Engineer: The target is a xylose isomerase domain protein from Eubacteriales with a TIM barrel fold, and the stretch modelled here may be one domain of a longer protein. The binder is a 64-residue minibinder.

Target sequence: MLRMINLVNYDSELERFTDKEDLIQFYSKYEIDGIELQKVQELQEKYLHPDMIIGMHLSFYNTWVDFYKGDMDKVLNEYGTMEVVEQIYGGTDKSAILKAYKEQLEFADRIGAKYVVFHICDVSVEETFTGRFIHSDEEVIDASCSLINELLDGKSYQFDFLMENLWWPGLNYKNPLMAKRLIDGVNYTKKGLMLDTGHLMNTNQELKTPKDALQYIRKVMKEHSSIKEYIKGIHLHQSLSGENAKRMRSSKIELKQDYWERMYQLYEYIFSLDEHKPFVCEGVKEFIEEINPKYLTYELITRNREEHETYLKQISTIYD

Starting binder sequence: MKEFEFVKKIENPKDKAVLQVFGDKLVKRFPDYSDEKLQRIMDEAALYYLQTNDMSELVRYLRR

Predicted structure:
């Protein structure tokens, strides 16, 4: 099992370290083998070389299904104008998101990444706020299979392609038939699942403690026993955000017509719904061993290097 | 419209657009801030957004 930390190659995160050797020394201290990179710009050679990058988290578009299908009436209902559509996607049809994903997949293979991570969801910010969704899990999964197969058919990449759960329409583990439908619909032979523990916690707003969260996750995984062999990775973190979600849902507002004004309006009421804290309690080690993944990523959000090290120390106690 | 240097380097169009719009709002909100101070605020808020796809920290900085 390889262990990773997540990293965005944004200058302020990298500047926590003096160079590549300092970064390697930082994570090797906790038996971490390398990085799951979210690449946002050209690699900064001072800090990052391909030999440290074990996995890559692909860019994600939370709202994409109607654009991918070419349903421009629904797309314009969301964004208002083709100008905003072009800002969001980098173009006016599905070829824009295909190009963006193809470039990332080619890069990941070129640097020898062992896996990539791809989100299986579709949600608008308004749907996040209201909890009312226009797409079913089945619709999002079928569109995802179509997109993934369009990207990967005829490709012989070396990486595992890992499909990650969120808590929106798509892959959320609420229905084991949907997870099976996703796996069966993807043609790529090195396909698998990335189980995100915090995203799974976000499907249950009543979770109060890490122990309750672990019991819930074990129950859901038992219900998904038929696809358990496809879980090749774990994003290990805690999100106990139910109170924030309930507070958000109690708000009523008149939505602005301009897309960007509406986005900022909605985010006055959307509070952090995904905490990325250390997931620590008795039984977490045993759960990881039971899943037996190839890849384990400590997916943490931290304000600085010292907090990151504190969180790594906390999460390391699961092995005590 | 003020362009922040790092926003030009961002590869994903959505993330670039979000951060460009935030930068414009930041300049309008704090017209007396130096370019250096605006860049520090952008760096702190952008990292959270890039990690999470969650704009709540962008909004929080505008309420200061």
């Amino acid at each position: 099992m390889l262990r990773m930390i997540n990293l965005v190659n944004y200058d302020s995160e990298l500047e926590r370290f003096t160079d590549k050797e300092d970064l390697i020394q930082f994570y090797s201290k906790y038996e971490i083998d390398g990085i799951e990179l979210q690449k946002v710009q050209e690699l900064q050679e001072k800090y990052l070389h391909p030999d440290m990058i074990i996995g890559m988290h692909l860019s994600f578009y939370n709202t994409w299904v109607d654009f991918y299908k070419g349903d421009m009436d629904k797309v314009l209902n969301e964004y208002g104008t083709m100008e905003v559509v072009e800002q969001i996607y980098g173009g006016t049809d599905k070829s824009a998101i295909l190009k963006a994903y193809k470039e990332q997949l080619e890069f990941a293979d070129r640097i020898g990444a062992k896996y990539v991570v791809f989100h299986i969801c579709d949600v608008s910010v308004e749907e996040t706020f209201t909890g009312r969704f226009i797409h079913s899990d089945e619709e999002v999964i079928d569109a995802s299979c179509s997109l993934i197969n369009e990207l990967l058919d005829g490709k012989s990449y070396q990486f595992d392609f890992l499909m990650e759960n969120l808590w929106w329409p798509g892959l959320n583990y609420k229905n084991p038939l949907m997870a099976k439908r996703l796996i069966d619909g993807v043609n790529y032979t090195k396909k698998g699942l990335m189980l995100d523990t915090g995203h799974l916690m976000n499907t249950n707003q009543e979770l109060k403690t890490p122990k309750d969260a672990l019991q819930y996750i074990r129950k859901v995984m038992k219900e998904h026993s038929s696809i358990k062999e496809y879980i090749k990775g774990i994003h290990l973190h805690q999100s106990l955000s139910g109170e924030n979600a309930k507070r958000m849902r109690s708000s009523k507002i008149e939505l602005k017509q301009d897309y960007w004004e509406r986005m900022y309006q909605l985010y006055e009421y959307i509070f952090s719904l995904d905490e990325h804290k250390p997931f620590v309690c008795e039984g977490v080690k045993e759960f990881i061993e039971e899943i037996n993944p190839k890849y384990l990523t400590y997916e943490l959000i931290t304000r600085n290097r010292e907090e990151h090290e504190t969180y790594l120390k906390q999460i390391s106690t699961i092995y005590d | 419209m003020k362009e922040f240097e790092f926003v030009k380097k961002i590869e994903n169009p959505k993330d670039k657009a979000v951060l460009q719009v935030f930068g414009d709002k930041l300049v309008k909100r704090f017209p007396d801030y130096s370019d250096e101070k605006l860049q520090r605020i952008m760096d702190e808020a952008a990292l959270y957004y890039l990690q999470t796809n969650d704009m709540s920290e962008l909004v929080r900085y505008l309420r200061r």

Where on the target does the binder sit?

Analyst: On a surface built from several separate stretches of the target chain. One runs from Y10 to E13, with K39, V40 and Q41 beside it. Another is the loop around F60 and Y61, next to I88, Y89 and G90. A third is the helix carrying W260, Y264, Y267 and E268, and S272 and I301 lie at the edge. It is a strongly aromatic surface with charged residues scattered through it.

In the starting model, the binder's F6, A46 and L47 rest on the target's Y10. K9 pairs with D11, and E11 pairs with K39. A17, V18 and V21 cover W260, while M55, V59 and L62 cover Y264. Everything said here about structure and binding is computed; none of it has been measured.

Engineer: Then the starting design is the first reference. Round one is V21->D, on helix 2. Is the binder a worse binder after this mutation than the reference is?

Analyst: Yes, it is predicted to bind far worse, so V21 stays. In the reference, V21 lies against the target's W260. With D21 the model no longer settles on a trustworthy pose, so there are no new contacts to read. The likely reason is polarity: a small greasy side chain suits a large aromatic ring, and a charged aspartate does not.

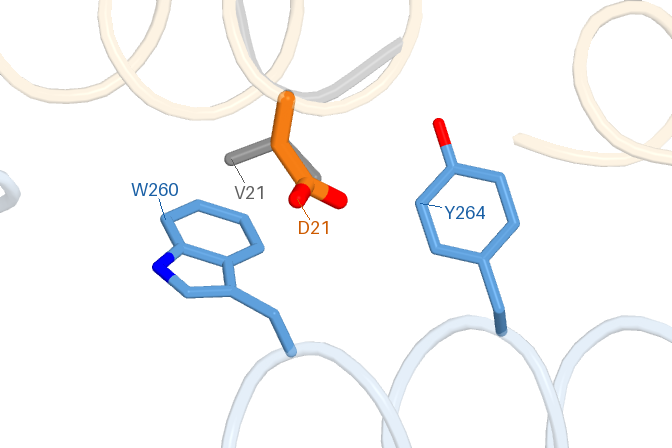
Close-up of V21->D laid onto the earlier design's pose, with the old side chain in gray, the new one in orange, and the target's W260 and Y264 in blue. The close-ups each come from a single predicted structure, whose polar contacts are dashed; the text counts only contacts that most of the models share.

Engineer: Next is R63->L, near the end of helix 4. Classify it as affinity-enhancing, affinity-reducing or neutral.

Analyst: Affinity-reducing, by a large predicted margin, and the reference is unchanged. R63 forms a salt bridge with the target's E268, and uncharged leucine cannot replace it. That probably contributes, but one salt bridge at the rim may not account for so large a drop. The variant has no reliable pose that could show what else goes wrong.

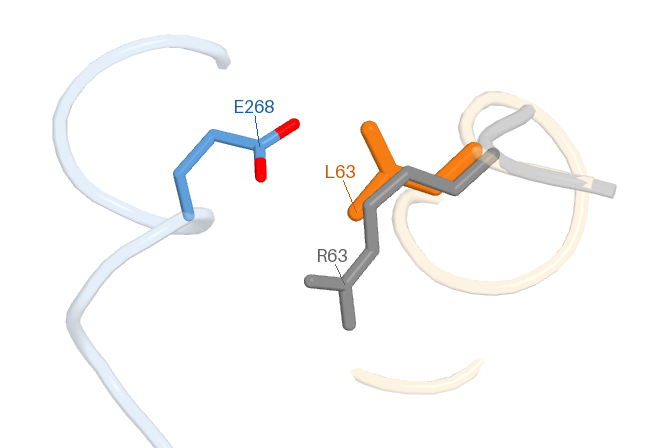
Close-up of R63->L laid onto the earlier design's pose, with the target's E268.

Engineer: Quick sanity check on Q51->K, on helix 3: gain, loss or wash?

Analyst: Gain, as predicted, and K51 is carried forward into the reference. Q51 only grazes V8, E13, Q38 and I301 of the target. K51 lies against V8 and I301, forms a salt bridge with E13, and hydrogen-bonds to the backbone of L300. The new charge pairing with acidic E13 is a plausible source of the gain. Nearby, D43 now touches S12, L50 reaches V8 and N53 meets N62, while M55 loses its contact with M263.

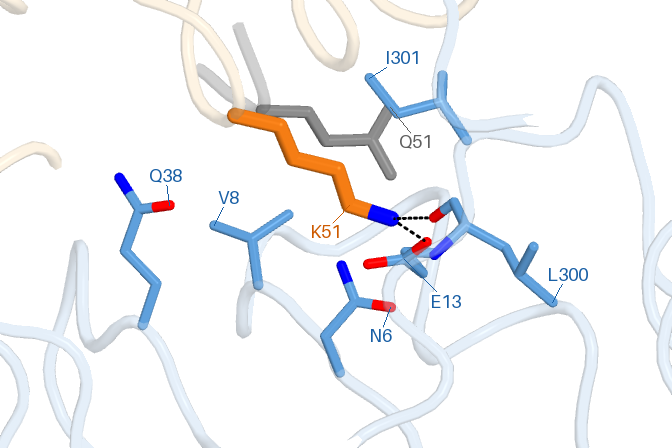
Close-up of Q51->K with the target's N6, V8, E13, Q38, L300 and I301.

Engineer: With K51 in place, describe the binding consequence of D43->K, also on helix 3.

Analyst: Decline, and a large one in the predictions, so D43 stays. In the reference, D43 hydrogen-bonds to the target's Y10 and rests against Y10 and S12. The K43 model gives no dependable placement. Lysine is longer and carries the opposite charge, so it probably cannot take over the role of the compact aspartate, though without a pose that remains a guess.

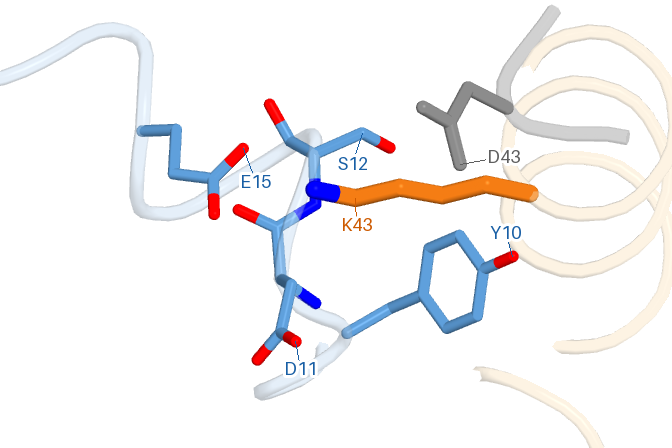
Close-up of D43->K laid onto the earlier design's pose, with the target's Y10, D11, S12 and E15.

Engineer: K25->I, on helix 2. Does this mutation make a worse binder than the reference?

Analyst: Yes, far worse by prediction, and K25 is kept. K25 pairs with the target's E261 and lies along Y264. I25 still covers Y264 and adds Y267, but the salt bridge is gone. Around it, A17 loses Q87, V18 loses W260 and V59 loses Y264, while R63 gains F271. The extra greasy contact apparently does not make up for the missing positive charge and the disturbed neighbors.

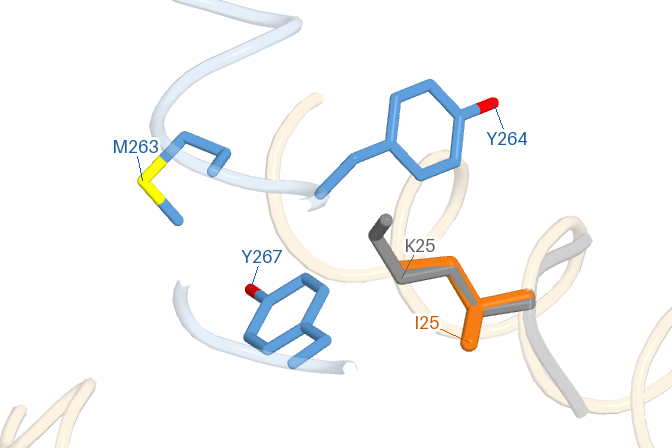
Close-up of K25->I, with the old binder laid onto the new pose and the target's M263, Y264 and Y267.

Engineer: N12->I, in the loop before helix 2. Affinity-enhancing, affinity-reducing or neutral?

Analyst: Affinity-reducing, again with a large predicted loss, so N12 remains. N12 hydrogen-bonds to the target's Y61. Isoleucine has no polar group in its side chain to do that, which is the probable reason. The I12 model does not produce a pose worth interpreting.

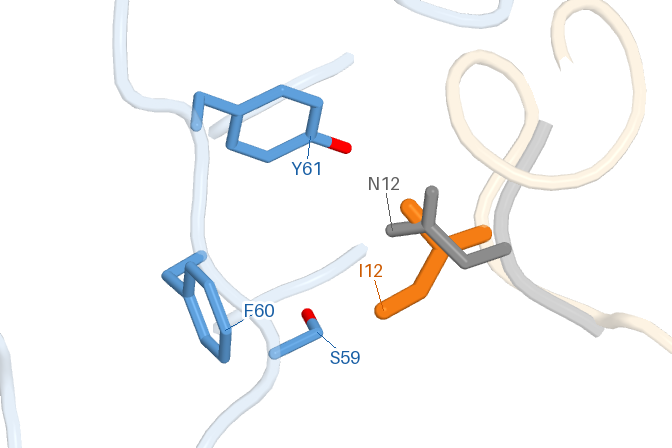
Close-up of N12->I laid onto the earlier design's pose, with the target's S59, F60 and Y61.

Engineer: Quick check on D54->N, in the loop between helices 3 and 4: gain, loss or wash?

Analyst: Loss, and a large one as modelled. D54 stays in the reference. The contacts do not explain the size of it. D54 only skims Y267, S272 and L273 of the target, and N54 only skims F271. Elsewhere, N53 loses N62, and R60 comes near the target's R303, which has the same charge. Those are small shifts for such a poor ranking.

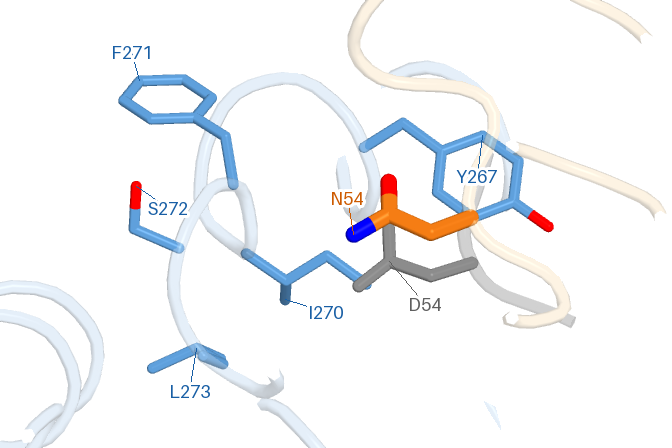
Close-up of D54->N with the target's Y267, I270, F271, S272 and L273.

Engineer: T52->M, at the end of helix 3. What is the binding consequence?

Analyst: None, or close to it: the prediction is about level with the reference, which keeps T52. The threonine lightly touches F60, D274 and I301 of the target. The longer methionine rests on D274, H276 and I301. N12 also gains S59 and F22 gains M263, but N53 loses N62. More contact does not translate into better predicted binding here.

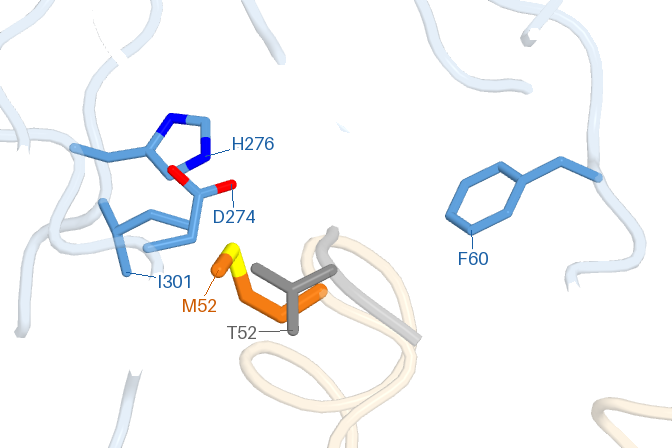
Close-up of T52->M with the target's F60, D274, H276 and I301.

Engineer: S56->N, on helix 4. Is the mutated binder worse than the reference?

Analyst: Yes, it is expected to bind far worse, and S56 is retained. Serine sits against the target's Y267. Asparagine is also polar but bulkier, so crowding is a reasonable suspicion. The N56 model has no confident placement that would confirm it.

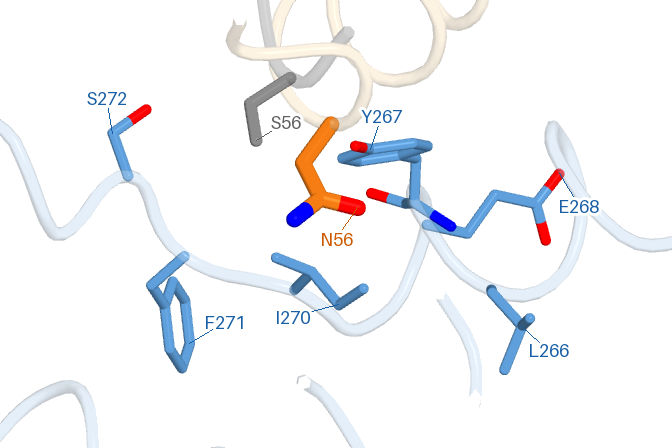
Close-up of S56->N laid onto the earlier design's pose, with the target's L266, Y267, E268, I270, F271 and S272.

Engineer: Back to position 25, this time with K25->M. How do you classify it?

Analyst: Affinity-reducing in the predictions, though less severely than K25->I. The reference keeps K25. M25 still lies on the target's Y264 but has no charge to pair with E261, and V59 loses Y264. Both uncharged replacements keep the aromatic contact, lose the salt bridge and rank lower, which suggests that the positive charge matters.

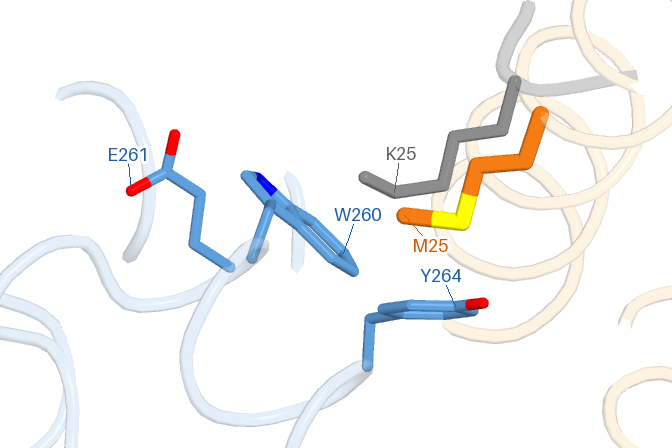
Close-up of K25->M with the target's W260, E261 and Y264.

Engineer: M55->I, on helix 4: gain, loss or wash?

Analyst: Wash, by prediction, so M55 stays. Methionine rests on the target's Y267, while I55 touches M263, Y264 and Y267. The backbone of D43 also picks up a hydrogen bond to S12. Both side chains are greasy and of similar bulk, which probably explains why the swap is tolerated.

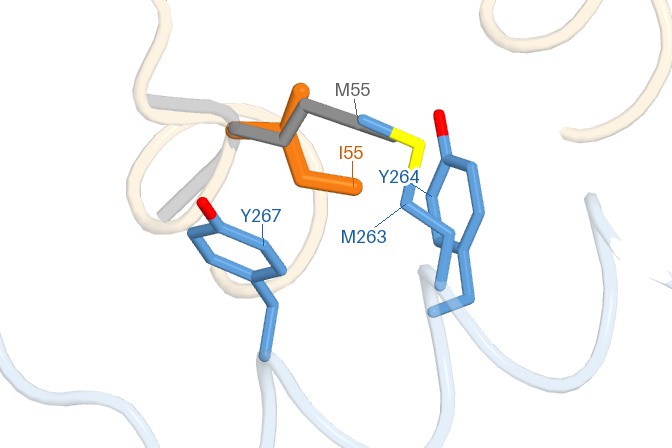
Close-up of M55->I with the target's M263, Y264 and Y267.

Engineer: R63->N, returning to the end of helix 4. A verdict on its effect on binding?

Analyst: None, as far as the prediction can tell, and R63 remains in the reference. In the current model R63 no longer forms the salt bridge seen at the start; it only brushes the target's E268. N63 does the same, so there is little contact to lose.

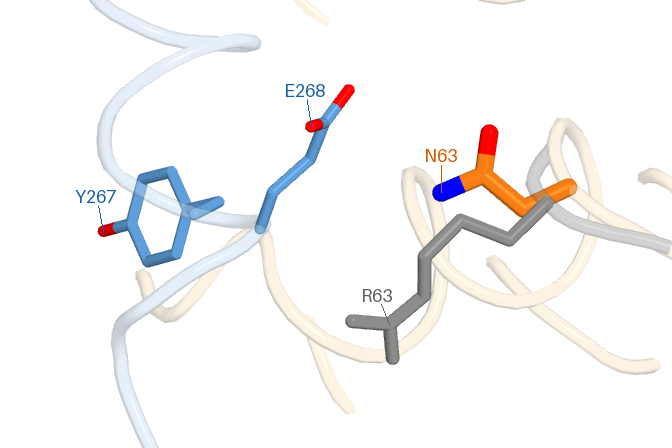
Close-up of R63->N with the target's Y267 and E268.

Engineer: F6->R, on helix 1. Is this a worse binder than the reference?

Analyst: No, it is predicted to bind better, and R6 joins K51 in the reference. F6 makes only slight contact with the target's Y10. R6 lies against Y10 and D11 and forms a salt bridge with E15. A positive side chain beside two acidic residues is a sensible match. M55 also regains M263, while I10 loses V40.

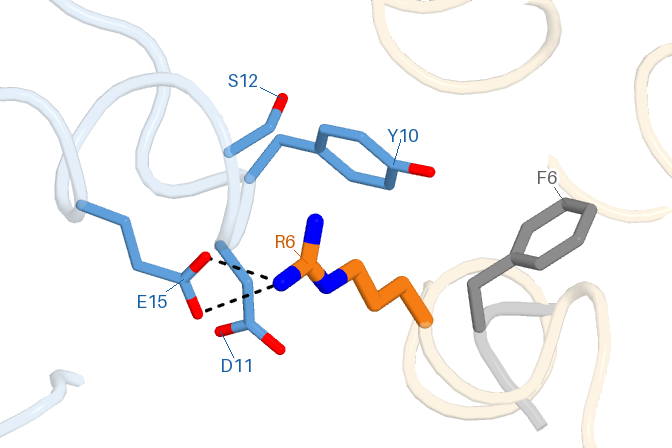
Close-up of F6->R with the target's Y10, D11, S12 and E15.

Engineer: R63->N comes up again, now with R6 present. Classify it against this reference.

Analyst: Affinity-reducing, and by a large predicted margin this time, so R63 stays. R63 still only grazes the target's E268, and N63 turns to rest on F271 instead. That contact change does not explain the fall, nor why the same mutation looked neutral before R6 was added. The effect of this position is uncertain.

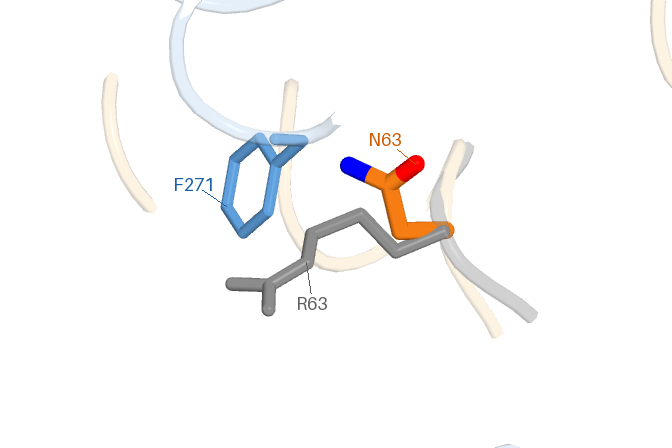
Close-up of R63->N, with the old binder laid onto the new pose and the target's F271.

Engineer: I41->V, on helix 3. Gain, loss or wash?

Analyst: Loss, a large one in the predictions, and I41 is kept. I41 has no steady contact with the target, so the interface offers no explanation. Valine is slightly smaller, and the change may disturb the binder's own packing, but that is only an inference. The V41 model has no reliable pose.

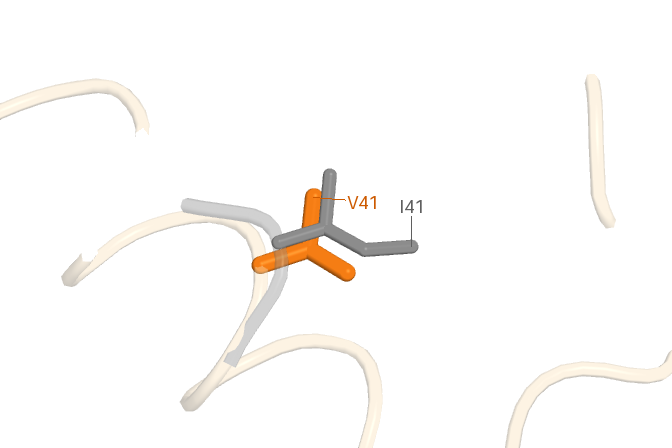
Close-up of I41->V laid onto the earlier design's pose, with no target residue close enough to be drawn.

Engineer: And D35->A, at the start of helix 3? One word again.

Analyst: Decline, once more a large predicted one, so D35 stays. It too lacks a steady target contact, and the A35 model gives no dependable pose. Alanine removes a charge, which might matter within the binder itself, but the contacts cannot show that.

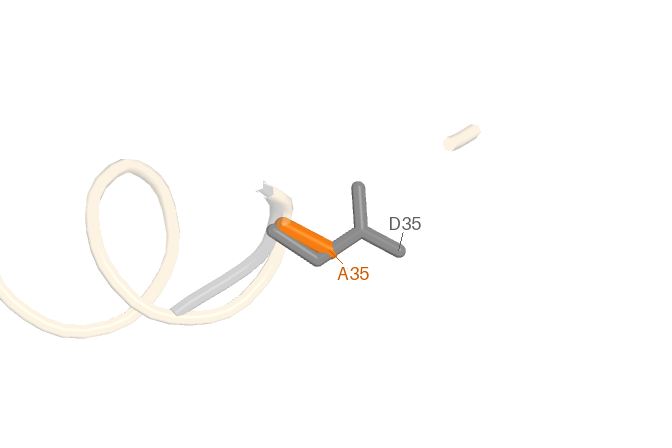
Close-up of D35->A laid onto the earlier design's pose, with no target residue close enough to be drawn.

Engineer: So which design stands at the end?

Analyst: The starting design with Q51->K/F6->R. It is predicted to bind better than the start, and its modelled interface is confident. Each mutation ranked better when it was added alone to the reference of its round.

Final binder sequence: MKEFERVKKIENPKDKAVLQVFGDKLVKRFPDYSDEKLQRIMDEAALYYLKTNDMSELVRYLRR

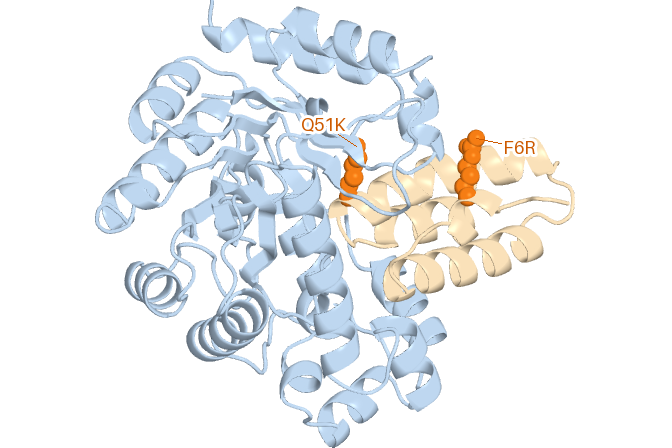
The whole final complex, with the target in pale blue, the binder in pale orange, and the side chains that differ from the start shown as orange spheres.

Engineer: What does this target want from a binder?

Analyst: The predictions favor positive side chains facing its acidic residues: R6 toward E15, K51 toward E13 and K25 toward E261. K9 makes a similar pairing with D11, though it was never varied. At position 25, greasy replacements keep the contact with Y264 and still rank lower.

The aromatic surface favors greasy partners. V21 belongs against W260, where an aspartate is predicted to do badly. Position 55 accepts methionine or isoleucine near Y264 and Y267. S56 appears to need to stay small beside Y267.

Polar partners matter too: D43 at Y10 and N12 at Y61 are both best left alone. Position 52 tolerates threonine or methionine. At 63, arginine is the safer choice, since leucine ranks far worse and asparagine gives mixed results.

Finally, avoid treating residues away from the target as free to change. I41, D35 and the barely touching D54 all show large predicted losses that the contacts leave unexplained.